Student: A tryptophan stands out at one end of this largely helical site on geranylgeranyl pyrophosphate synthase. We have a 65-residue minibinder to set against it.

Target: MKMYSVIYVLFKIIGKQVRTKLSQAFNHWLNVPEDKLQIIIEVTEMLHNASLLIDDIEDNSKLRRGFPVAHSIYGIPYVINCANFVYFLGLQKVLTLDHPDAVKVFTSQLLELHKGQGLDIYWRDTYTCPTEEEYKAMALQKTGGLFGLAVGLMQLFSNYKNDLKPLLNTLGLFFQIRDDYANLHSKEYSENKSFCEDLTEGKFSFPTIHAIWSRPESTQVQNILRQRTENVDIKKYCVHYLGVTTVLLS

Starting binder: SKSDDDDDDDDFDFLSTKKFFKKFLFKMMIKVLKKIREFFKKNGEEGHMPPFLKFIVKIFLEFLE

Here is the predicted structure of the unmutated complex.
């Protein structure tokens, strides 16, 4: 019962459905049967939503899409267990595809997701700024893992078998960088605690990495990240600095 | 700037930064579309390119709001 309450809240808050729209766009090309496509879309959305529950815990987030994060309502232990339960529900649904390679695709893409998240946490917690190439590789593991899952499962039911990874990597990187910049534009000002959560977390996101390497003589961004500050004025200063650096050097 | 009420200070800074980020993301979107076009050409898949790009552009514009 409690587990379904967390799942219900997750399904109630509908996002932009990027993965669903991308799967539909690919299907104009891949021609996957509609019953298989629907299962693949559902699995991908289940895993995405479960990963968001875990991400919010790992990032100590306060809000998601304007609502309190699930673990602030239900507690961390229940949300961890629910997210893992949903991962296995996703596996159960993948089995209904009835394809001998479906579990291998599922497993490979979930491993990539966790490897990427592990690097993100490692860099944050050891104060190690990655290079832009290292960041891009990590972003592809995180975002490409779920895009790779959807398209990888679709290709099992398509006559098109050529490598789509370069295309998926290009798309995945765009959406990851877009999400990084969107975080710096947080509009949760009514609570004041949600503004620029990536800075408070000390996260090396693309805008901060780009600024750090664009001005290697300055340590301002690294020092702000180390402070894990909740001070809105310091975060506004940092966002302005990142914006000026992006314009002047790009 | 300094106003006595200071009620628009946050909106001014936010709007200015938002314009720069949208400009950057738009430039990146154009680069991404070029890479997608190159992928279709390199792999001889030009026949699939117009329908795929139509949906991708629609998705990108929705996310540049």
């Amino acid at each position: 019962m409690k587990m379904y309450s967390v799942i219900y809240v997750l399904f109630k808050i509908i996002g932009k459905q990027v993965r669903t729209k991308l799967s539909q766009a690919f299907n104009h090309w891949l021609n996957v049967p509609e019953d298989k496509l629907q299962i693949i879309i559902e699995v991908t959305e289940m895993l995405h939503n479960a990963s968001l529950l875990i991400d919010d815990i790992e990032d100590n987030s306060k809000l998601r899409r304007g609502f309190p994060v699930a673990h602030s309502i239900y507690g961390i232990p229940y949300v961890i267990n629910c997210a893992n339960f949903v991962y296995f529900l996703g596996l159960q649904k993948v089995l209904t595809l009835d394809h001998p390679d479906a579990v291998k695709v599922f497993t490979s893409q979930l491993l990539e997701l966790h490897k990427g998240q592990g690097l993100d946490i490692y860099w944050r917690d050891t104060y190690t700024c990655p290079t832009e190439e290292e960041y891009k590789a990590m972003a592809l593991q995180k975002t490409g893992g779920l895009f790779g899952l959807a398209v990888g499962l679709m290709q099992l039911f398509s006559n098109y078998k050529n490598d789509l990874k370069p295309l998926l990597n290009t798309l995945g990187l765009f959406f990851q960088i877009r999400d990084d910049y969107a975080n710096l534009h947080s509009k949760e000002y009514s609570e004041n605690k949600s503004f620029c959560e990536d800075l408070t977390e000390g996260k090396f996101s693309f805008p901060t990495i780009h600024a750090i390497w664009s001005r290697p003589e300055s340590t301002q961004v690294q020092n702000i990240l180390r402070q894990r500050t909740e001070n809105v004025d310091i975060k506004k200063y940092c966002v302005h600095y990142l914006g000026v650096t992006t314009v002047l050097l790009s | 700037s300094k106003s006595d009420d200071d009620d628009d200070d946050d909106d001014f800074d936010f709007l200015s930064t938002k314009k720069f980020f949208k400009k950057f993301l738009f430039k990146m979107m154009i680069k991404v579309l070029k890479k997608i076009r190159e992928f279709f050409k390199k792999n001889g898949e030009e026949g699939h390119m117009p329908p795929f790009l139509k949906f991708i552009v629609k998705i990108f514009l929705e996310f540049l709001e």

Tutor: That is target W29. The binder lays two helices across the site. All structures and binding changes here are computed predictions, not observations.

Student: Take binder changes K35Y, I59A and F63N. K35 touches target T170; I59 meets target K21, L22 and F175; F63 meets target K16, V18, F175 and R178.

Tutor: This mutant scores below the start, with no reliable placement. Losing hydrophobic bulk may matter, but the changes cannot be separated.

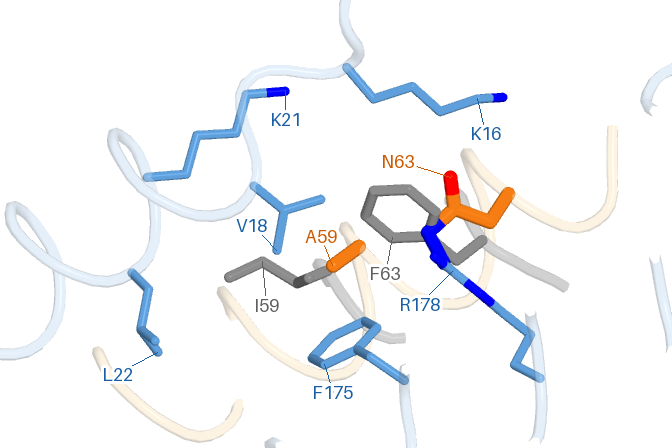
F63N and I59A near target V18, L22 and F175, with old side chains gray, new ones orange and target residues blue. Dashes in these pictures mark polar contacts in a single prediction; the text follows the consensus of the predictions, so the two can differ.

Student: What about F14E? F14 rests against target H185.

Tutor: Predicted affinity is essentially unchanged, so the start remains the baseline. E14 makes no lasting contact, suggesting the ring contributes little here.

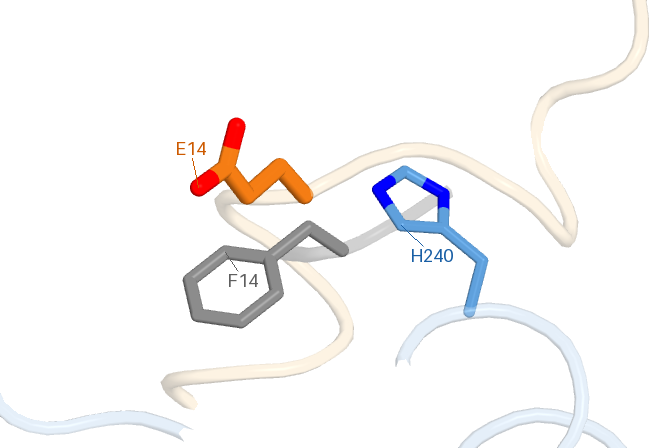
F14E near target H240, with the old binder overlaid on the new pose.

Student: And K18W, F39I and F60V? K18 touches target H185; F39, target W29, L164, P166 and L167; F60, target L171, F174 and F175.

Tutor: They rank far lower and leave the pose uncertain. Smaller, beta-branched residues may fill these patches poorly, though the tryptophan could also interfere.

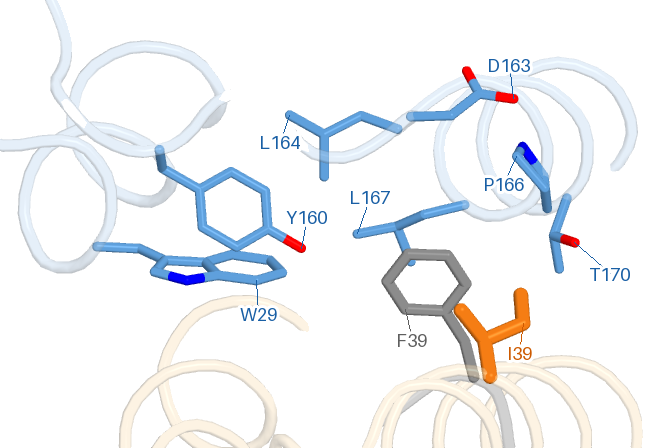
F39I near target W29, L164, P166 and L167.

Student: Consider F21M, E45I and F52V. F21 contacts target Y181, L184, H185 and G243; E45, target W29 and Y160; F52, target A25, F26 and L167.

Tutor: Predicted affinity decreases sharply, and no dependable pose emerges. Removing rings from both helices may weaken their hold.

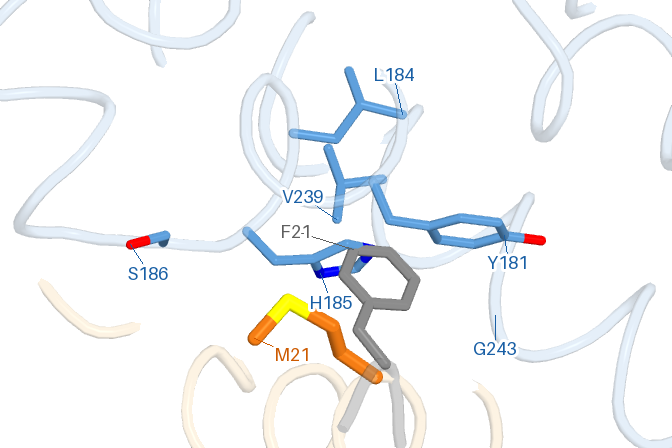
F21M near target Y181, L184 and H185.

Student: What does F63L do alone? Besides its side-chain contacts, F63 has a backbone hydrogen bond to target R178.

Tutor: It scores above the start and becomes the baseline. L63 keeps that bond and touches target F175 and R178, while binder F21 gains target V239 and binder L25 gains target I177. A smaller hydrophobe may let the helices settle better.

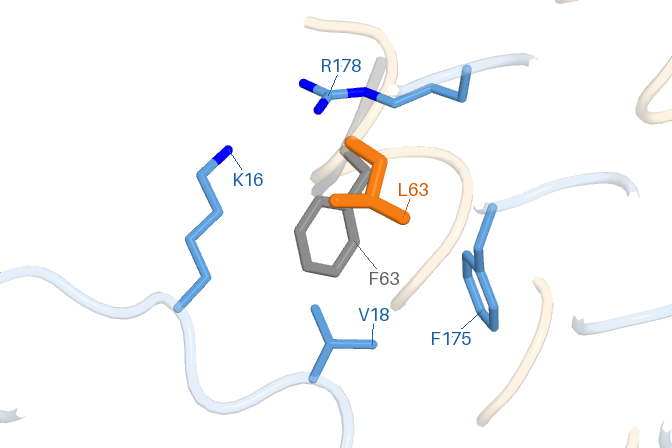
F63L near target V18, F175 and R178.

Student: Suppose we add F14E, F24I and L63H. F14 now touches target H185, K187 and F195; F24, target Y181, F206 and T246; L63, target F175 and R178.

Tutor: That is expected to hurt, so the baseline stands. E14 retains only target K187, and I24 loses target F206. H63 keeps the backbone bond but trades target F175 for K16 and V18. Its polarity may fit poorly, though no change is isolated.

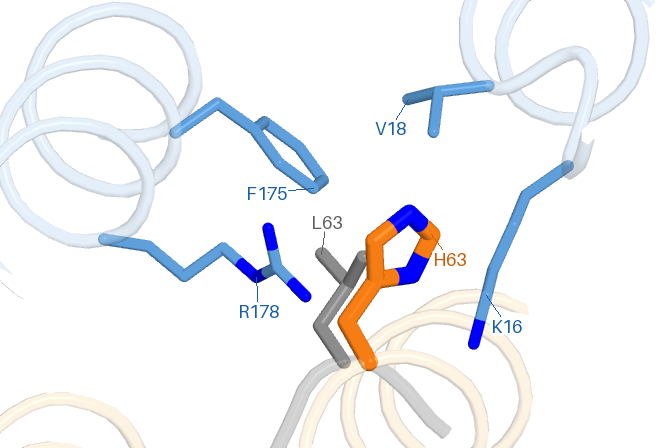
L63H near target K16, V18, F175 and R178.

Student: How about D13G, T17A and M49L? T17 touches target V239, while D13 and M49 have no persistent partner.

Tutor: The mutant ranks higher, and all three enter the baseline. G13 forms a backbone hydrogen bond to target H240, A17 keeps target V239, and L49 stays out of contact. Small residues may allow a closer approach, but the credit belongs to the set.

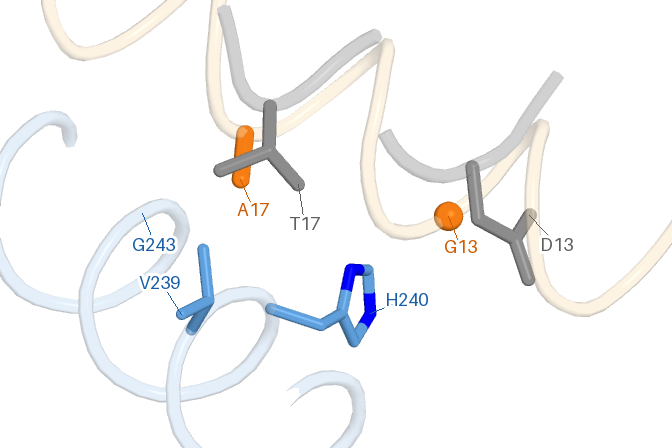
T17A and D13G near target V239, H240 and G243.

Student: Then F20M, F40L and I56G? F20 covers target G243, V244 and V247; F40 touches target W29; I56 touches target L171.

Tutor: These score far below the baseline. M20 loses target V244, L40 retains target W29, and G56 loses contact. Glycine could leave a cavity and loosen the helix.

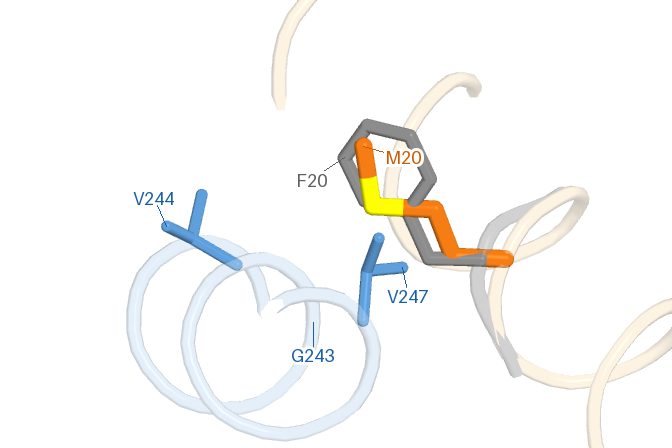
F20M near target G243, V244 and V247.

Student: Can leucine replace the ring against target L171, F174 and F175, as F60L?

Tutor: The ranking hardly moves, and we keep F60. L60 loses target L171 but retains both phenylalanines, which apparently suffices.

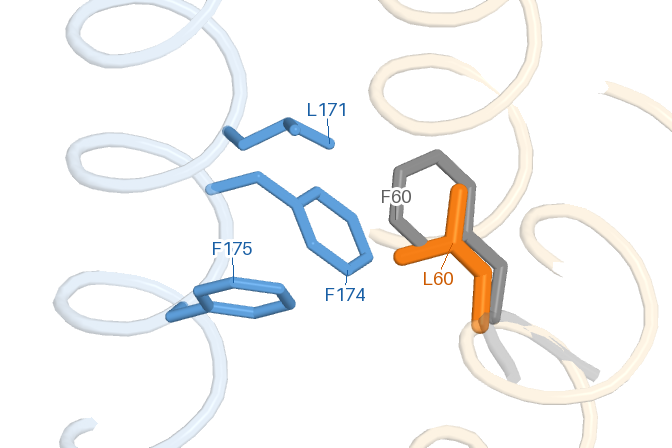
F60L near target L171, F174 and F175.

Student: And F21M by itself? F21 now sits among target Y181, L184, H185, V239, L242 and G243.

Tutor: Predicted affinity decreases. M21 keeps only target Y181 and H185. A slender chain probably cannot fill this pocket as a broad ring does.

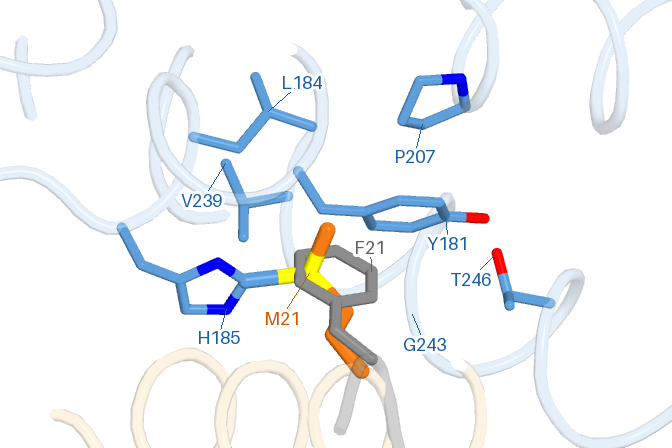
F21M near target Y181, L184, H185 and V239.

Student: What of F24Y, E45S and H48P? F24 meets target Y181, F206, T246 and S250; E45, target W29 and Y160; H48, target W29.

Tutor: They are expected to hurt badly, and the binder's placement becomes unreliable. Proline may disrupt the second helix, but that is only one possibility.

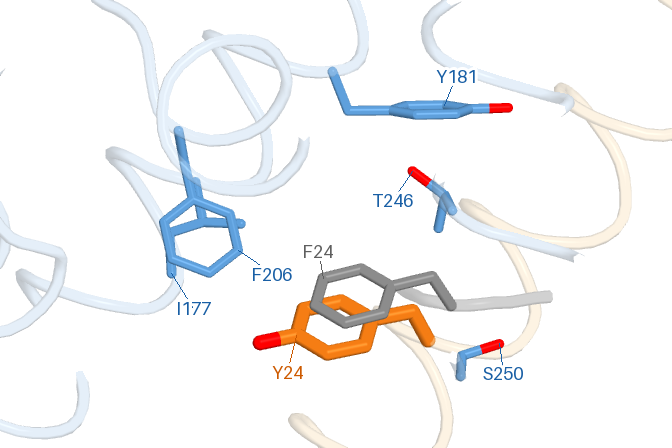
F24Y near target Y181, F206, T246 and S250.

Student: How does F21L fare in that pocket between target Y181 and V239?

Tutor: It ranks far lower. L21 gains target T246 but loses L184, V239 and L242, and neighboring binder residues shed contacts too. Hydrophobicity alone seems insufficient without the ring's shape.

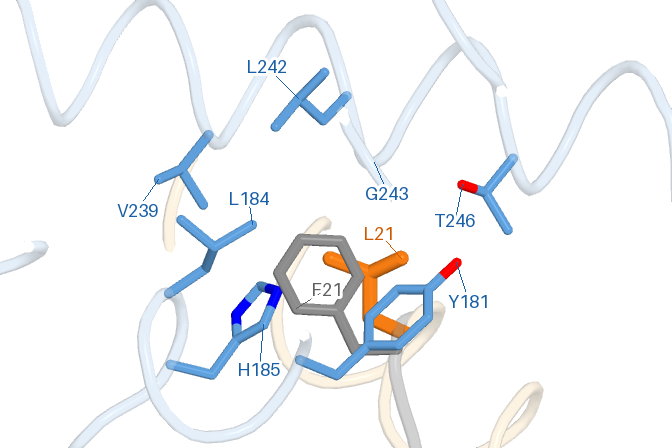
F21L near target Y181, L184, V239 and T246.

Student: Try F21M there with D11T and E45G. D11 forms a salt bridge with target K236, and E45 lies against target W29 and Y160.

Tutor: Predicted affinity decreases steeply. T11 and G45 lose their partners, and M21 again holds only target Y181 and H185. The drop exceeds that of F21M alone, so one or both companions probably add to it.

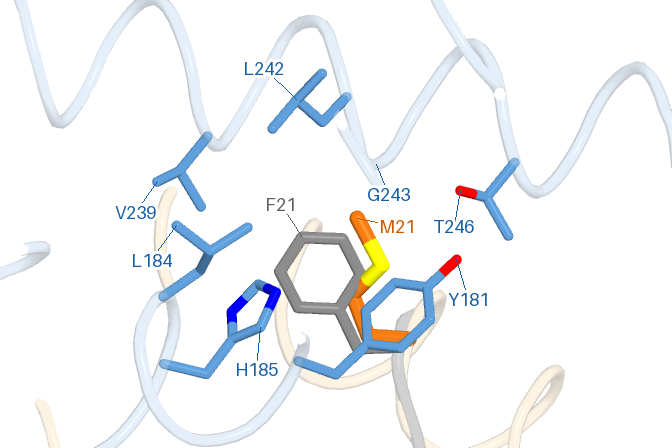
F21M near target Y181, H185, V239 and L242.

Student: What about F52L? The ring touches target F26 and L167.

Tutor: It scores far below the baseline. L52 contacts target A25 and W29 instead, and binder E45 loses target W29. Leucine seems unable to reach as deeply between the target helices.

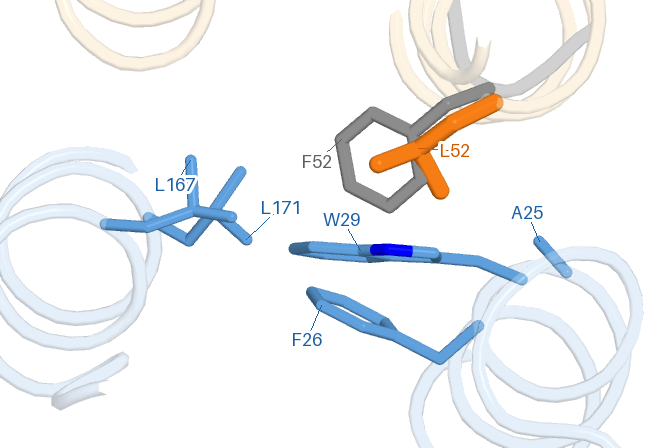
F52L near target A25, F26, W29 and L167.

Student: And F20Y, F39L and E45N? F20 contacts target G243, V244 and V247; F39, target L164, P166 and L167; E45, target W29 and Y160.

Tutor: This mutant ranks much lower. Without a trustworthy pose, contacts cannot explain why.

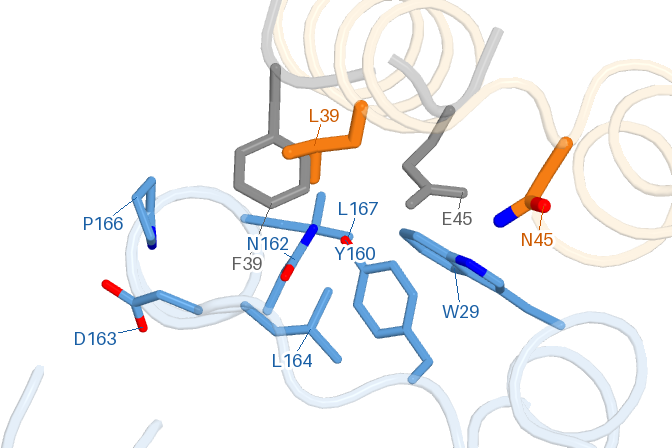
F39L and E45N near target W29, Y160, L164 and L167.

Student: Consider S16Q, F24I and P51I. S16 and P51 lack stable contacts, while F24 touches target Y181, F206, T246 and S250.

Tutor: Predicted affinity increases, making this the baseline. Q16 stays unengaged, I24 switches to target L248, and I51 reaches target H28. Replacing proline may also steady the helix. F24I appeared in a lower-ranking mutant earlier, so we cannot credit it individually.

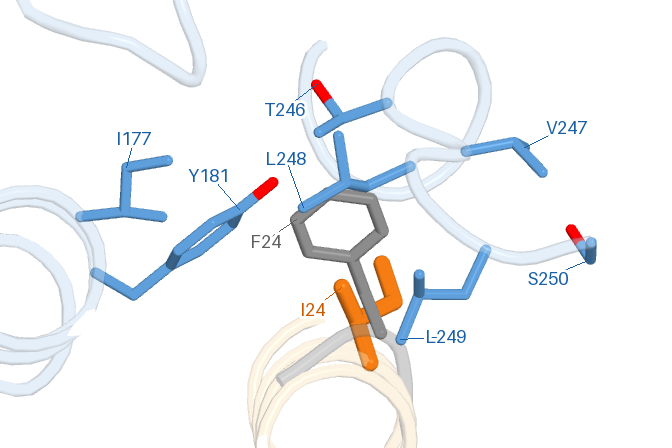
F24I near target Y181, T246, L248 and S250.

Student: How does F52L do on this baseline, where F52 meets target A25, F26 and L167?

Tutor: It is expected to hurt greatly. L52 keeps target A25 and F26 and gains W29, but again misses L167. That reach may be why the ring matters.

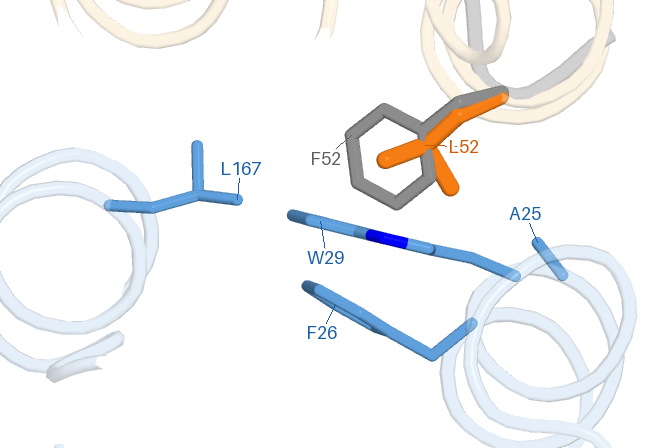
F52L near target A25, F26, W29 and L167.

Student: Which design comes out best?

Tutor: The one carrying D13G, S16Q, T17A, F24I, M49L, P51I and F63L. It scores far above the start, with a confidently predicted interface.

Final binder: SKSDDDDDDDDFGFLQAKKFFKKILFKMMIKVLKKIREFFKKNGEEGHLPIFLKFIVKIFLELLE

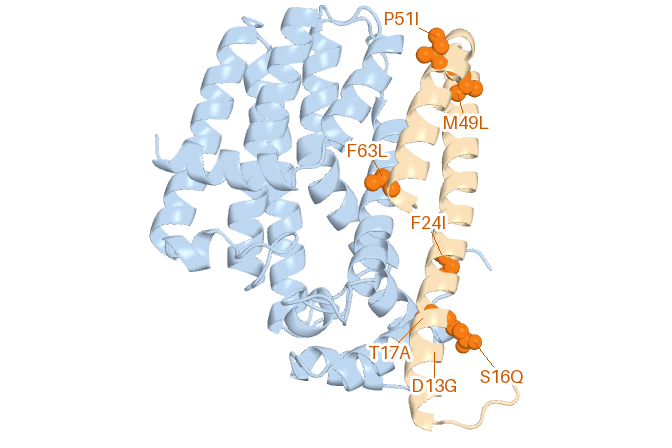
The final complex, with target pale blue, binder pale orange and side chains differing from the start as orange spheres.

Student: So what does this target want?

Tutor: The predictions favor a long hydrophobic face with phenylalanine at binder positions 21 and 52. F21 fills the pocket around target Y181, L184 and V239, and F52 reaches target F26 and L167. Leucine is preferred to phenylalanine at binder 63, beside target F175 and R178, while either serves at 60, against target F174.

With less certainty, since these changes came in groups, they favor small residues at binder 13 and 17 near target V239 and H240, isoleucine at 51 beside target H28, and keeping F39 by target L167 and E45 by target W29. Avoid shrinking the rings at binder 21 and 52, and be wary of introducing glycine or proline into the second helix.